Nanobody variants against a stress-response A/B barrel protein

The target was a stress-response A/B barrel domain-containing protein from Actinomycetes, and the binder was a 123-residue nanobody (VHH).

Target sequence: MLRHVVLMNWNHELSVEEAAEVKRVLDDLGAQSPDVVAFSHGPDVGVRANGSDYALVADFDNADGWKAYSKHPAHDVVRGVMGKIVSDQAIVQFQIADSIAGSQ

Starting nanobody: DVQLVESGGGLVQPGGSLRLSCVASGFTLSDSINGWVRQAPGKGLEWVSYITYDGYTSYADSVEGRFAISRDNAKNTLYLQMNRLKPEDTAVYYCAKEYDDYFEFLFPDNMIAGQGTQVTVSS

This is the structural model for those sequences.
Amino acid sequence: MLRHVVLMNWNHELSVEEAAEVKRVLDDLGAQSPDVVAFSHGPDVGVRANGSDYALVADFDNADGWKAYSKHPAHDVVRGVMGKIVSDQAIVQFQIADSIAGSQ
Amino acid sequence: DVQLVESGGGLVQPGGSLRLSCVASGFTLSDSINGWVRQAPGKGLEWVSYITYDGYTSYADSVEGRFAISRDNAKNTLYLQMNRLKPEDTAVYYCAKEYDDYFEFLFPDNMIAGQGTQVTVSS
């Protein structure tokens, strides 16, 4: 399986309303994207100093699943909201084991 | 070989209008996210507007309501209609295409761009 990780930093301190909008548009993206096997996102919990502000983790069967997800119309709403508030991001994609019986 | 060729810049008075064009070759515009970035004198690159695969458009707050992006897929050409221009809009405007690995969110630092076209808004 392919694991897609996005780390984001905000260009200002988000209001409660802005943070709720971020949560809503990402929840909708995960719910509307049929190619997503697993989808998680959330703000840094503040245990460590100098962490990024927010993370998204999405799992796909393969790269074609990620490509379909990236082109899905629900992503347009996310780009519109996030493009106004994100100052920078880092992205990594890596291979993970399939969810089949075995020692791992 | 990907190429982007901008045109339509020039000198205009405040409150005036310009229409920028960008002819793309070596790729199909509707297969990527593309748009306009600008660089004012002594400043960094700034996203102005972009249009997505299915025609969703987004604008920087500073230009929203004044600028309109559009795409003619038959001509593989991107446009920026700029109305009610202000001296603050003075910049070099670049037509830009995202790299595939930035599909999640667009940033101007990692885009393929053309040579640029100068827009000067001055009385």

The site on the target combined a mostly helical stretch, from W66 to K84, with strand residues that included H4, V6, M8, L56, Q89 and I91. Numbering is sequential along each chain and follows no antibody scheme. Every structure, gain, loss and tie described here was computed, not measured. Each round made a substitution in the parent, meaning the best design up to that point.

Round 1. D54N, when placed in the starting design, shifted predicted binding strongly in its favor. The start had no reliable modelled placement, so D54 offered no contacts for comparison. N54 hydrogen-bonded to target D76 and the backbone of target K71, and rested against target P73. An aspartate here would probably be repelled by D76, whereas the neutral amide has a similar shape and can donate hydrogen bonds. This variant became the parent.

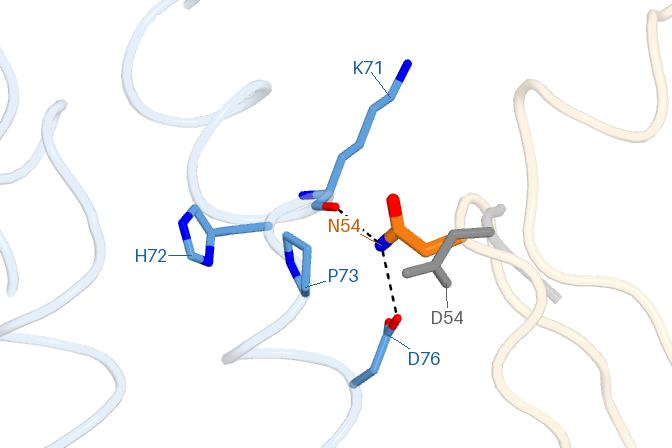
D54N with target K71, H72, P73 and D76, showing the old side chain in gray, the new one in orange and target residues in blue. Dashes in these pictures mark polar contacts in a single prediction; the text counts only contacts that most of the models share.

Round 2. Logged S58W. Predicted affinity for the target: improved. S58 had only grazed target K84, while W58 lay against it. A backbone hydrogen bond from binder Y59 to that lysine was lost. The broad indole ring can cover the aliphatic part of a lysine, which plausibly outweighed the loss. S58W was carried forward.

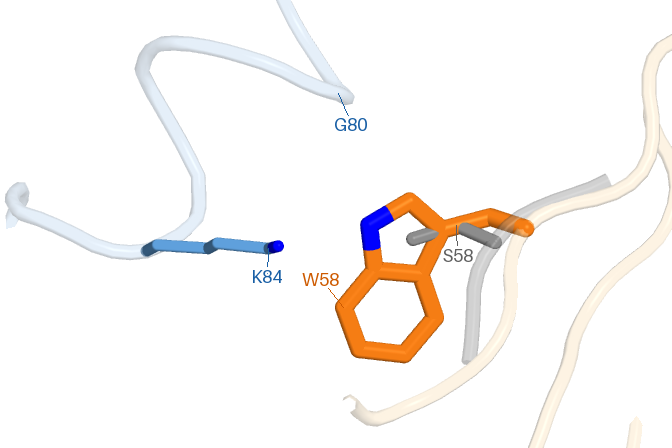
S58W with target G80 and K84.

Round 3. Against the parent, F105Y was predicted to leave the nanobody a far poorer binder. F105 had nestled among target M8, V78, R79, M82, V86 and Q89. Y105 kept the backbone hydrogen bond to Q89 but packed only against M82, G83 and V86. The added hydroxyl probably could not be accommodated in this largely nonpolar pocket, displacing the ring. F105 was retained.

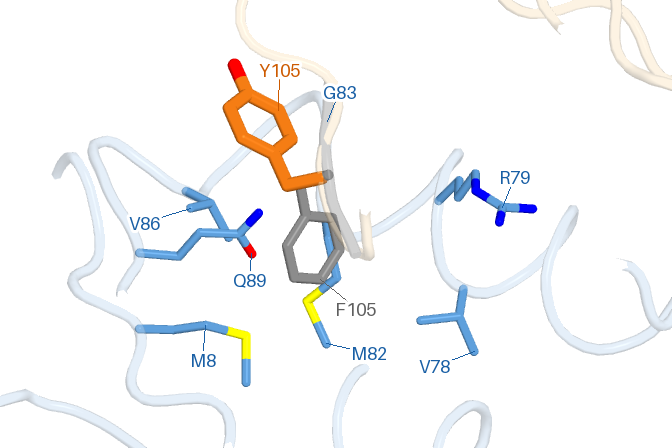
F105Y with target M8, V78, R79, M82, G83, V86 and Q89.

Round 4. With the parent as the baseline, Y102R lowered computed affinity. Y102 had lain across target W66, K67, S70 and K71, whereas R102 merely brushed target I91. Nearby, binder D101 gained contact with target W66, binder E104 traded packing for a hydrogen bond at target H75 and added a backbone bond to target Q89, and binder F105 lost target R79. A positive side chain probably suited the lysine-bearing patch less than an aromatic ring did. The substitution was dropped.

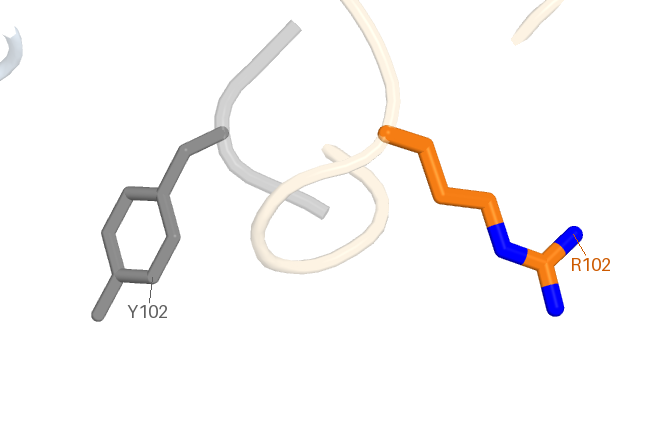
Y102R, with the old binder laid onto the new pose and no target residue close enough to draw.

Round 5. Variant Y56R, modelled against the target: a large loss in affinity. Y56 had rested on target D76, and R56 touched both D76 and target V77. These contacts did not explain the loss. Although arginine beside aspartate looks attractive on paper, no salt bridge appeared, and Y56 stayed.

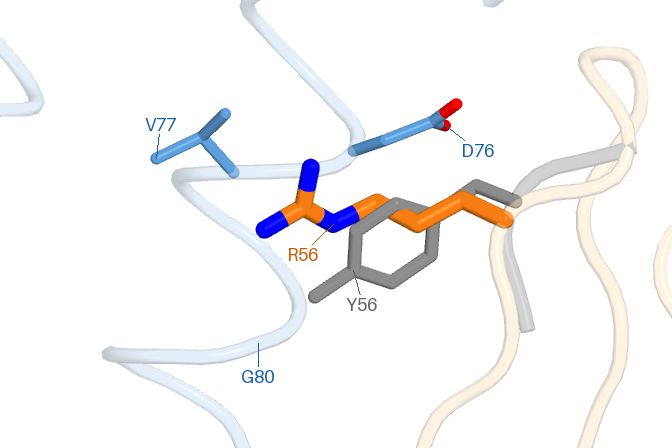
Y56R with target D76, V77 and G80.

Round 6. Next came E104I. Relative to the parent, predicted affinity was sharply lowered. E104 had hydrogen-bonded to target H4 and Y69 while fitting against H4, V6 and H75. I104 kept only the H75 contact. Binder Y102 also lost target S70 and K71, and binder F105 lost target R79. Isoleucine's side chain cannot accept hydrogen bonds, and losing that polar anchor seems to have loosened the surrounding loop. The parent stood.

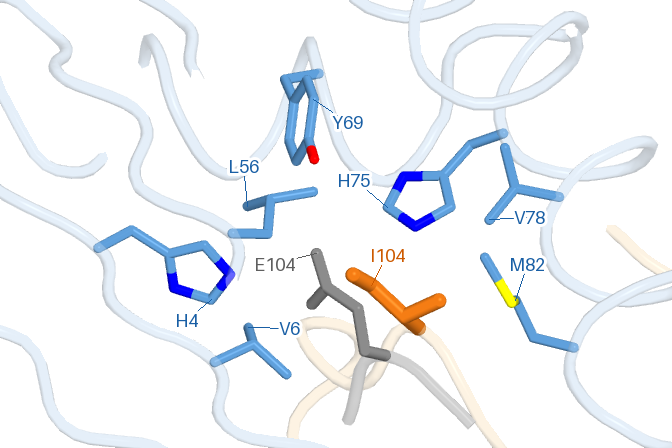
E104I with target H4, V6, L56, Y69, H75, V78 and M82.

Round 7. F103P, when placed in the parent, shifted modelled binding favorably. F103 had leaned on target Q89 and I91. P103 gave up that packing and formed a backbone hydrogen bond to target R79, while binder F105 lost its backbone bond to Q89. Proline restricts the backbone and may have held the loop in a shape that suited the site. F103P was carried forward, making the parent D54N+S58W+F103P.

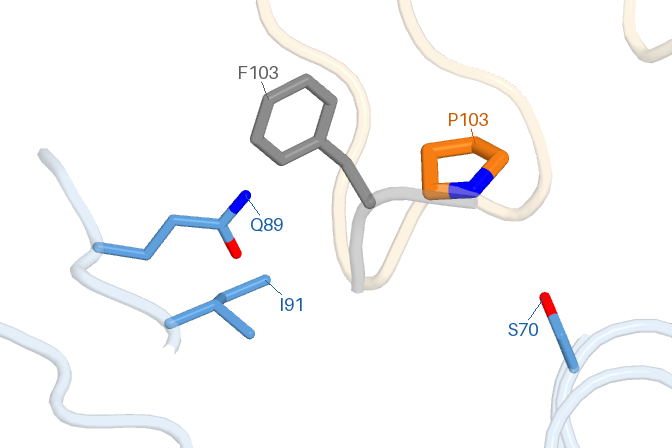
F103P with target S70, Q89 and I91.

Round 8. Logged Y53F. Predicted affinity for the target: roughly maintained. Both rings sat against target K71, suggesting that the hydroxyl contributed little. Backbone hydrogen bonds appeared from binder P103 to target S70 and from binder F105 to target Q89, but brought no clear benefit. The parent kept Y53.

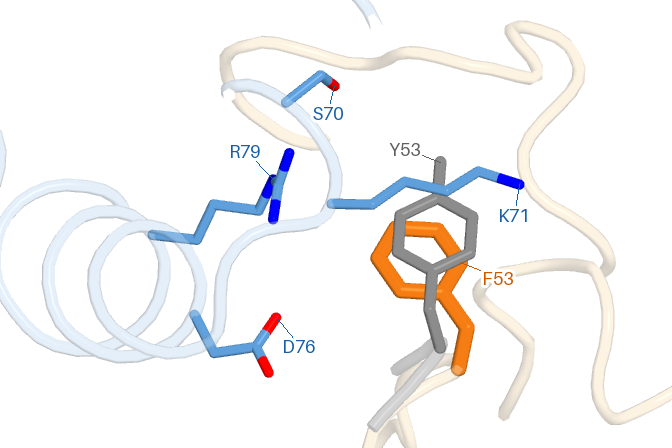
Y53F with target S70, K71, D76 and R79.

Round 9. Against the parent, Y53L was predicted to leave binding essentially unchanged. Leucine met target K71 as tyrosine had, so a nonpolar surface against that lysine seemed sufficient, aromatic or not. Binder E104 lost its hydrogen bond to target Y69 at no evident cost. The substitution was not adopted.

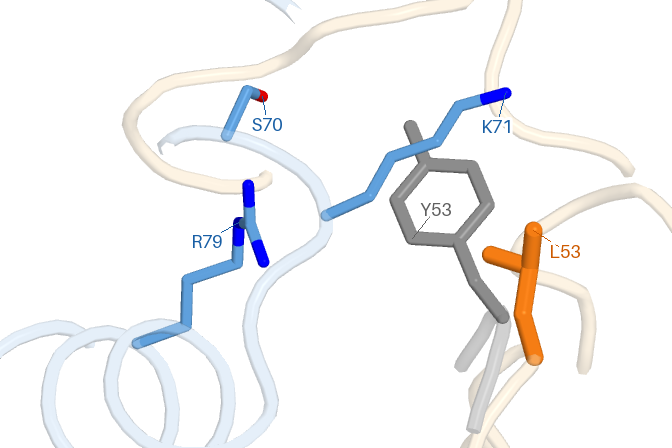
Y53L with target S70, K71 and R79.

Round 10. With the parent as the baseline, D101V lowered expected affinity. Aspartate and valine each made only glancing contact with target W66, so the contacts left the result unexplained. The aspartate may have supported the loop's shape, or suited an exposed position better than a branched, nonpolar residue. D101 was kept.

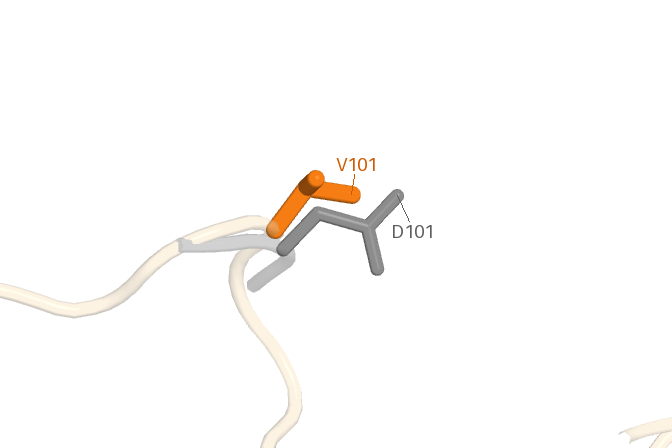
D101V, with no target residue close enough to draw.

Round 11. Variant F107I, modelled against the target: no appreciable change in affinity. F107 had covered target V86, D88 and Q89, and the smaller isoleucine no longer reached V86. Meanwhile binder E104 gained packing against target H4 and Y69, and binder F105 regained its backbone bond to target Q89. These adjustments may have offset the loss, or the V86 contact may have mattered little. The parent was unchanged.

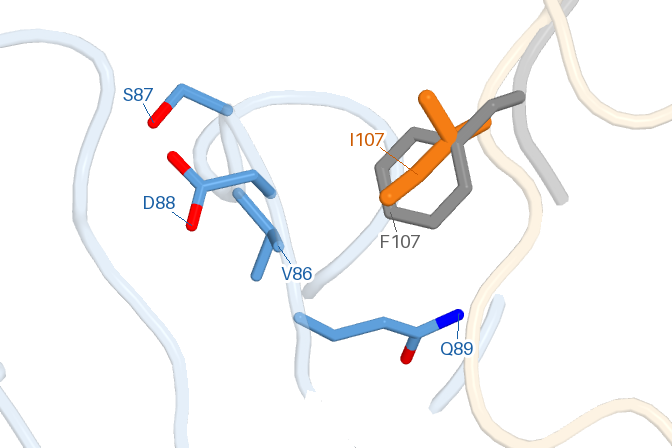
F107I with target V86, S87, D88 and Q89.

Round 12. Next came E104A. Relative to the parent, computed affinity was greatly lowered. In this parent, E104 hydrogen-bonded to target H4 and Y69, touched V6 and H75, and made backbone bonds to H75 and R79. Alanine only skimmed the site, and binder Y102 again lost target S70 and K71. Since a small side chain fared as poorly as isoleucine, the missing carboxylate was a likelier cause than crowding. E104 was retained.

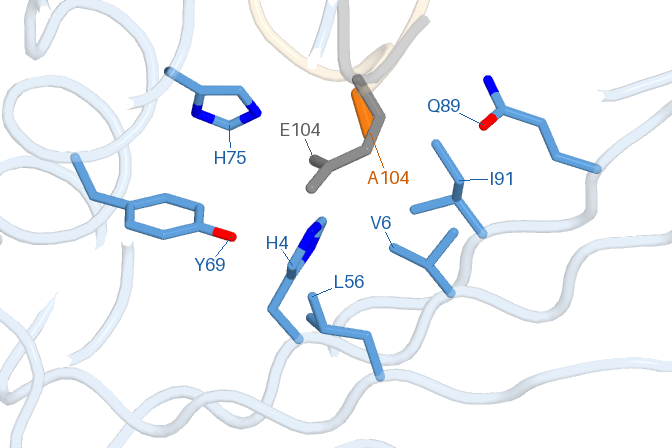
E104A with target H4, V6, L56, Y69, H75, Q89 and I91.

Round 13. Y102F, when placed in the parent, left predicted binding about where it was. F102 preserved the tyrosine's contacts with target W66, K67, S70 and K71. Taken with Y102R, this suggested that the ring did the work on this helical patch and the hydroxyl was dispensable. Y102 stayed in the parent.

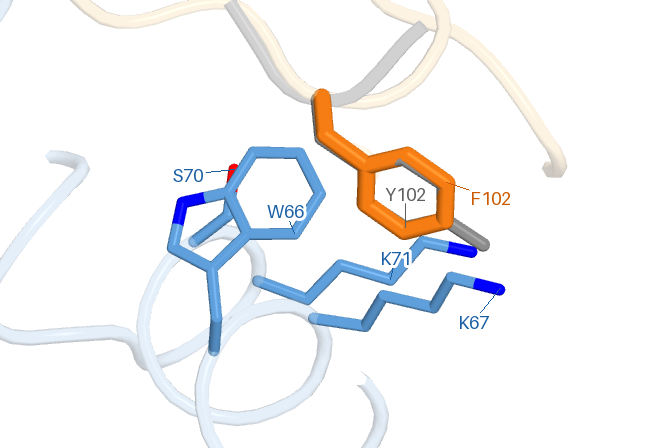
Y102F with target W66, K67, S70 and K71.

Round 14. Logged E104W. Predicted affinity for the target: much worsened. Tryptophan reached target V6, M8, L26, L56, H75, V78 and M82 but made none of the glutamate's hydrogen bonds. Binder W58 also lost its packing against target G80 and K84 and its hydrogen bond to the G80 backbone. Extensive nonpolar contact apparently could not replace the polar anchor, and the bulk may have shifted the nanobody. The variant was set aside.

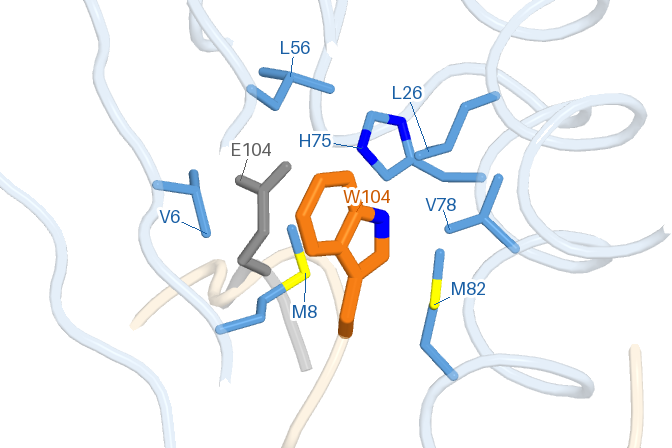
E104W with target V6, M8, L26, L56, H75, V78 and M82.

Round 15. Against the parent, F105M was predicted to give a comparable binder. M105 kept target M82, V86 and Q89 and formed a backbone bond to Q89, but lacked the phenylalanine's contacts with M8, V78 and R79. Binder E104 lost its bond to target Y69. Tyrosine had shed those same pocket contacts at far greater cost, so lost packing alone could not explain round 3. Methionine was probably tolerated because it is flexible and nonpolar. F105 remained.

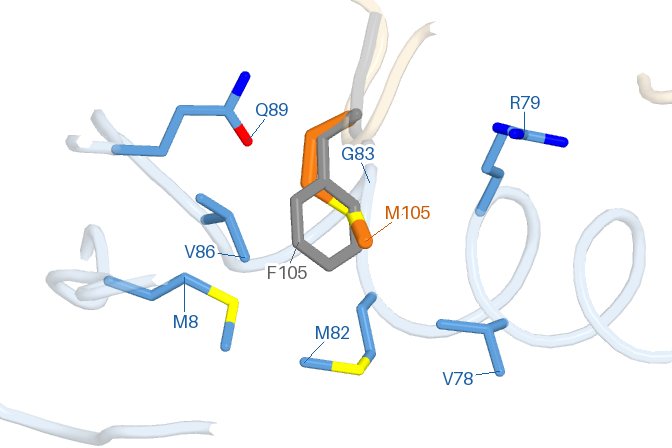
F105M with target M8, V78, R79, M82, G83, V86 and Q89.

Round 16. With the parent as the baseline, P103L lowered predicted affinity steeply. L103 kept the backbone hydrogen bond to target R79, and binder F105 regained its backbone bond to target Q89, so the contacts did not account for the drop. Proline had outperformed both phenylalanine and leucine, consistent with a benefit from backbone restraint. P103 was kept.

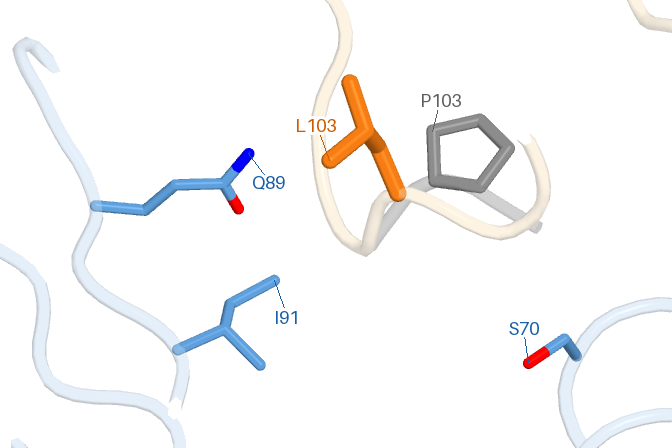
P103L with target S70, Q89 and I91.

The best design of the series was D54N+S58W+F103P. It was predicted to bind far better than the start, and its interface was modelled with confidence.

Final nanobody: DVQLVESGGGLVQPGGSLRLSCVASGFTLSDSINGWVRQAPGKGLEWVSYITYNGYTWYADSVEGRFAISRDNAKNTLYLQMNRLKPEDTAVYYCAKEYDDYPEFLFPDNMIAGQGTQVTVSS

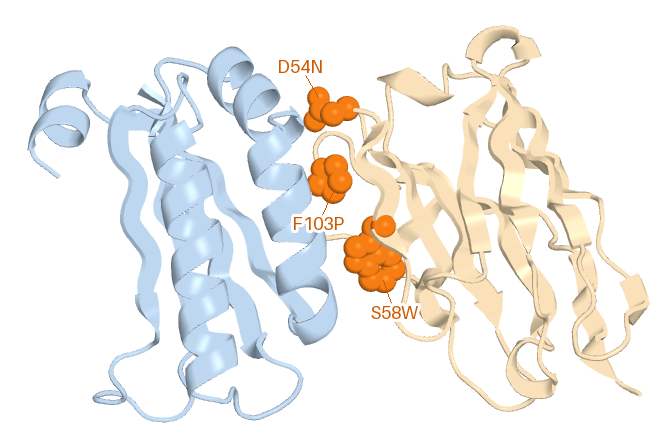
The whole final complex, with the target in pale blue, the binder in pale orange and the side chains that differ from the start as orange spheres.

For this target, the predictions favored a binder loop at positions 102 to 105 that combined a polar anchor with nonpolar packing. They preferred an aromatic ring at 102 against target W66, K67, S70 and K71, proline at 103, and glutamate at 104 reaching target H4 and Y69. Position 105 did best with phenylalanine or methionine beside target M82 and V86. Along the helical stretch, they favored a neutral asparagine at binder 54 and tyrosine at 56, both beside target D76, and tryptophan at 58 over target G80 and K84. Binder 53 and 107 were more permissive, accepting the nonpolar replacements tried. Binder I33 against target R79, T52 hydrogen-bonded to target D76 and D61 salt-bridged to target K84 completed the modelled interface, but were never varied.

The predictions argued against aspartate at binder 54, arginine at 56 or 102, valine at 101, leucine or phenylalanine at 103, and tyrosine at 105. They also strongly disfavored trading the glutamate at 104 for a nonpolar side chain, whether small or large.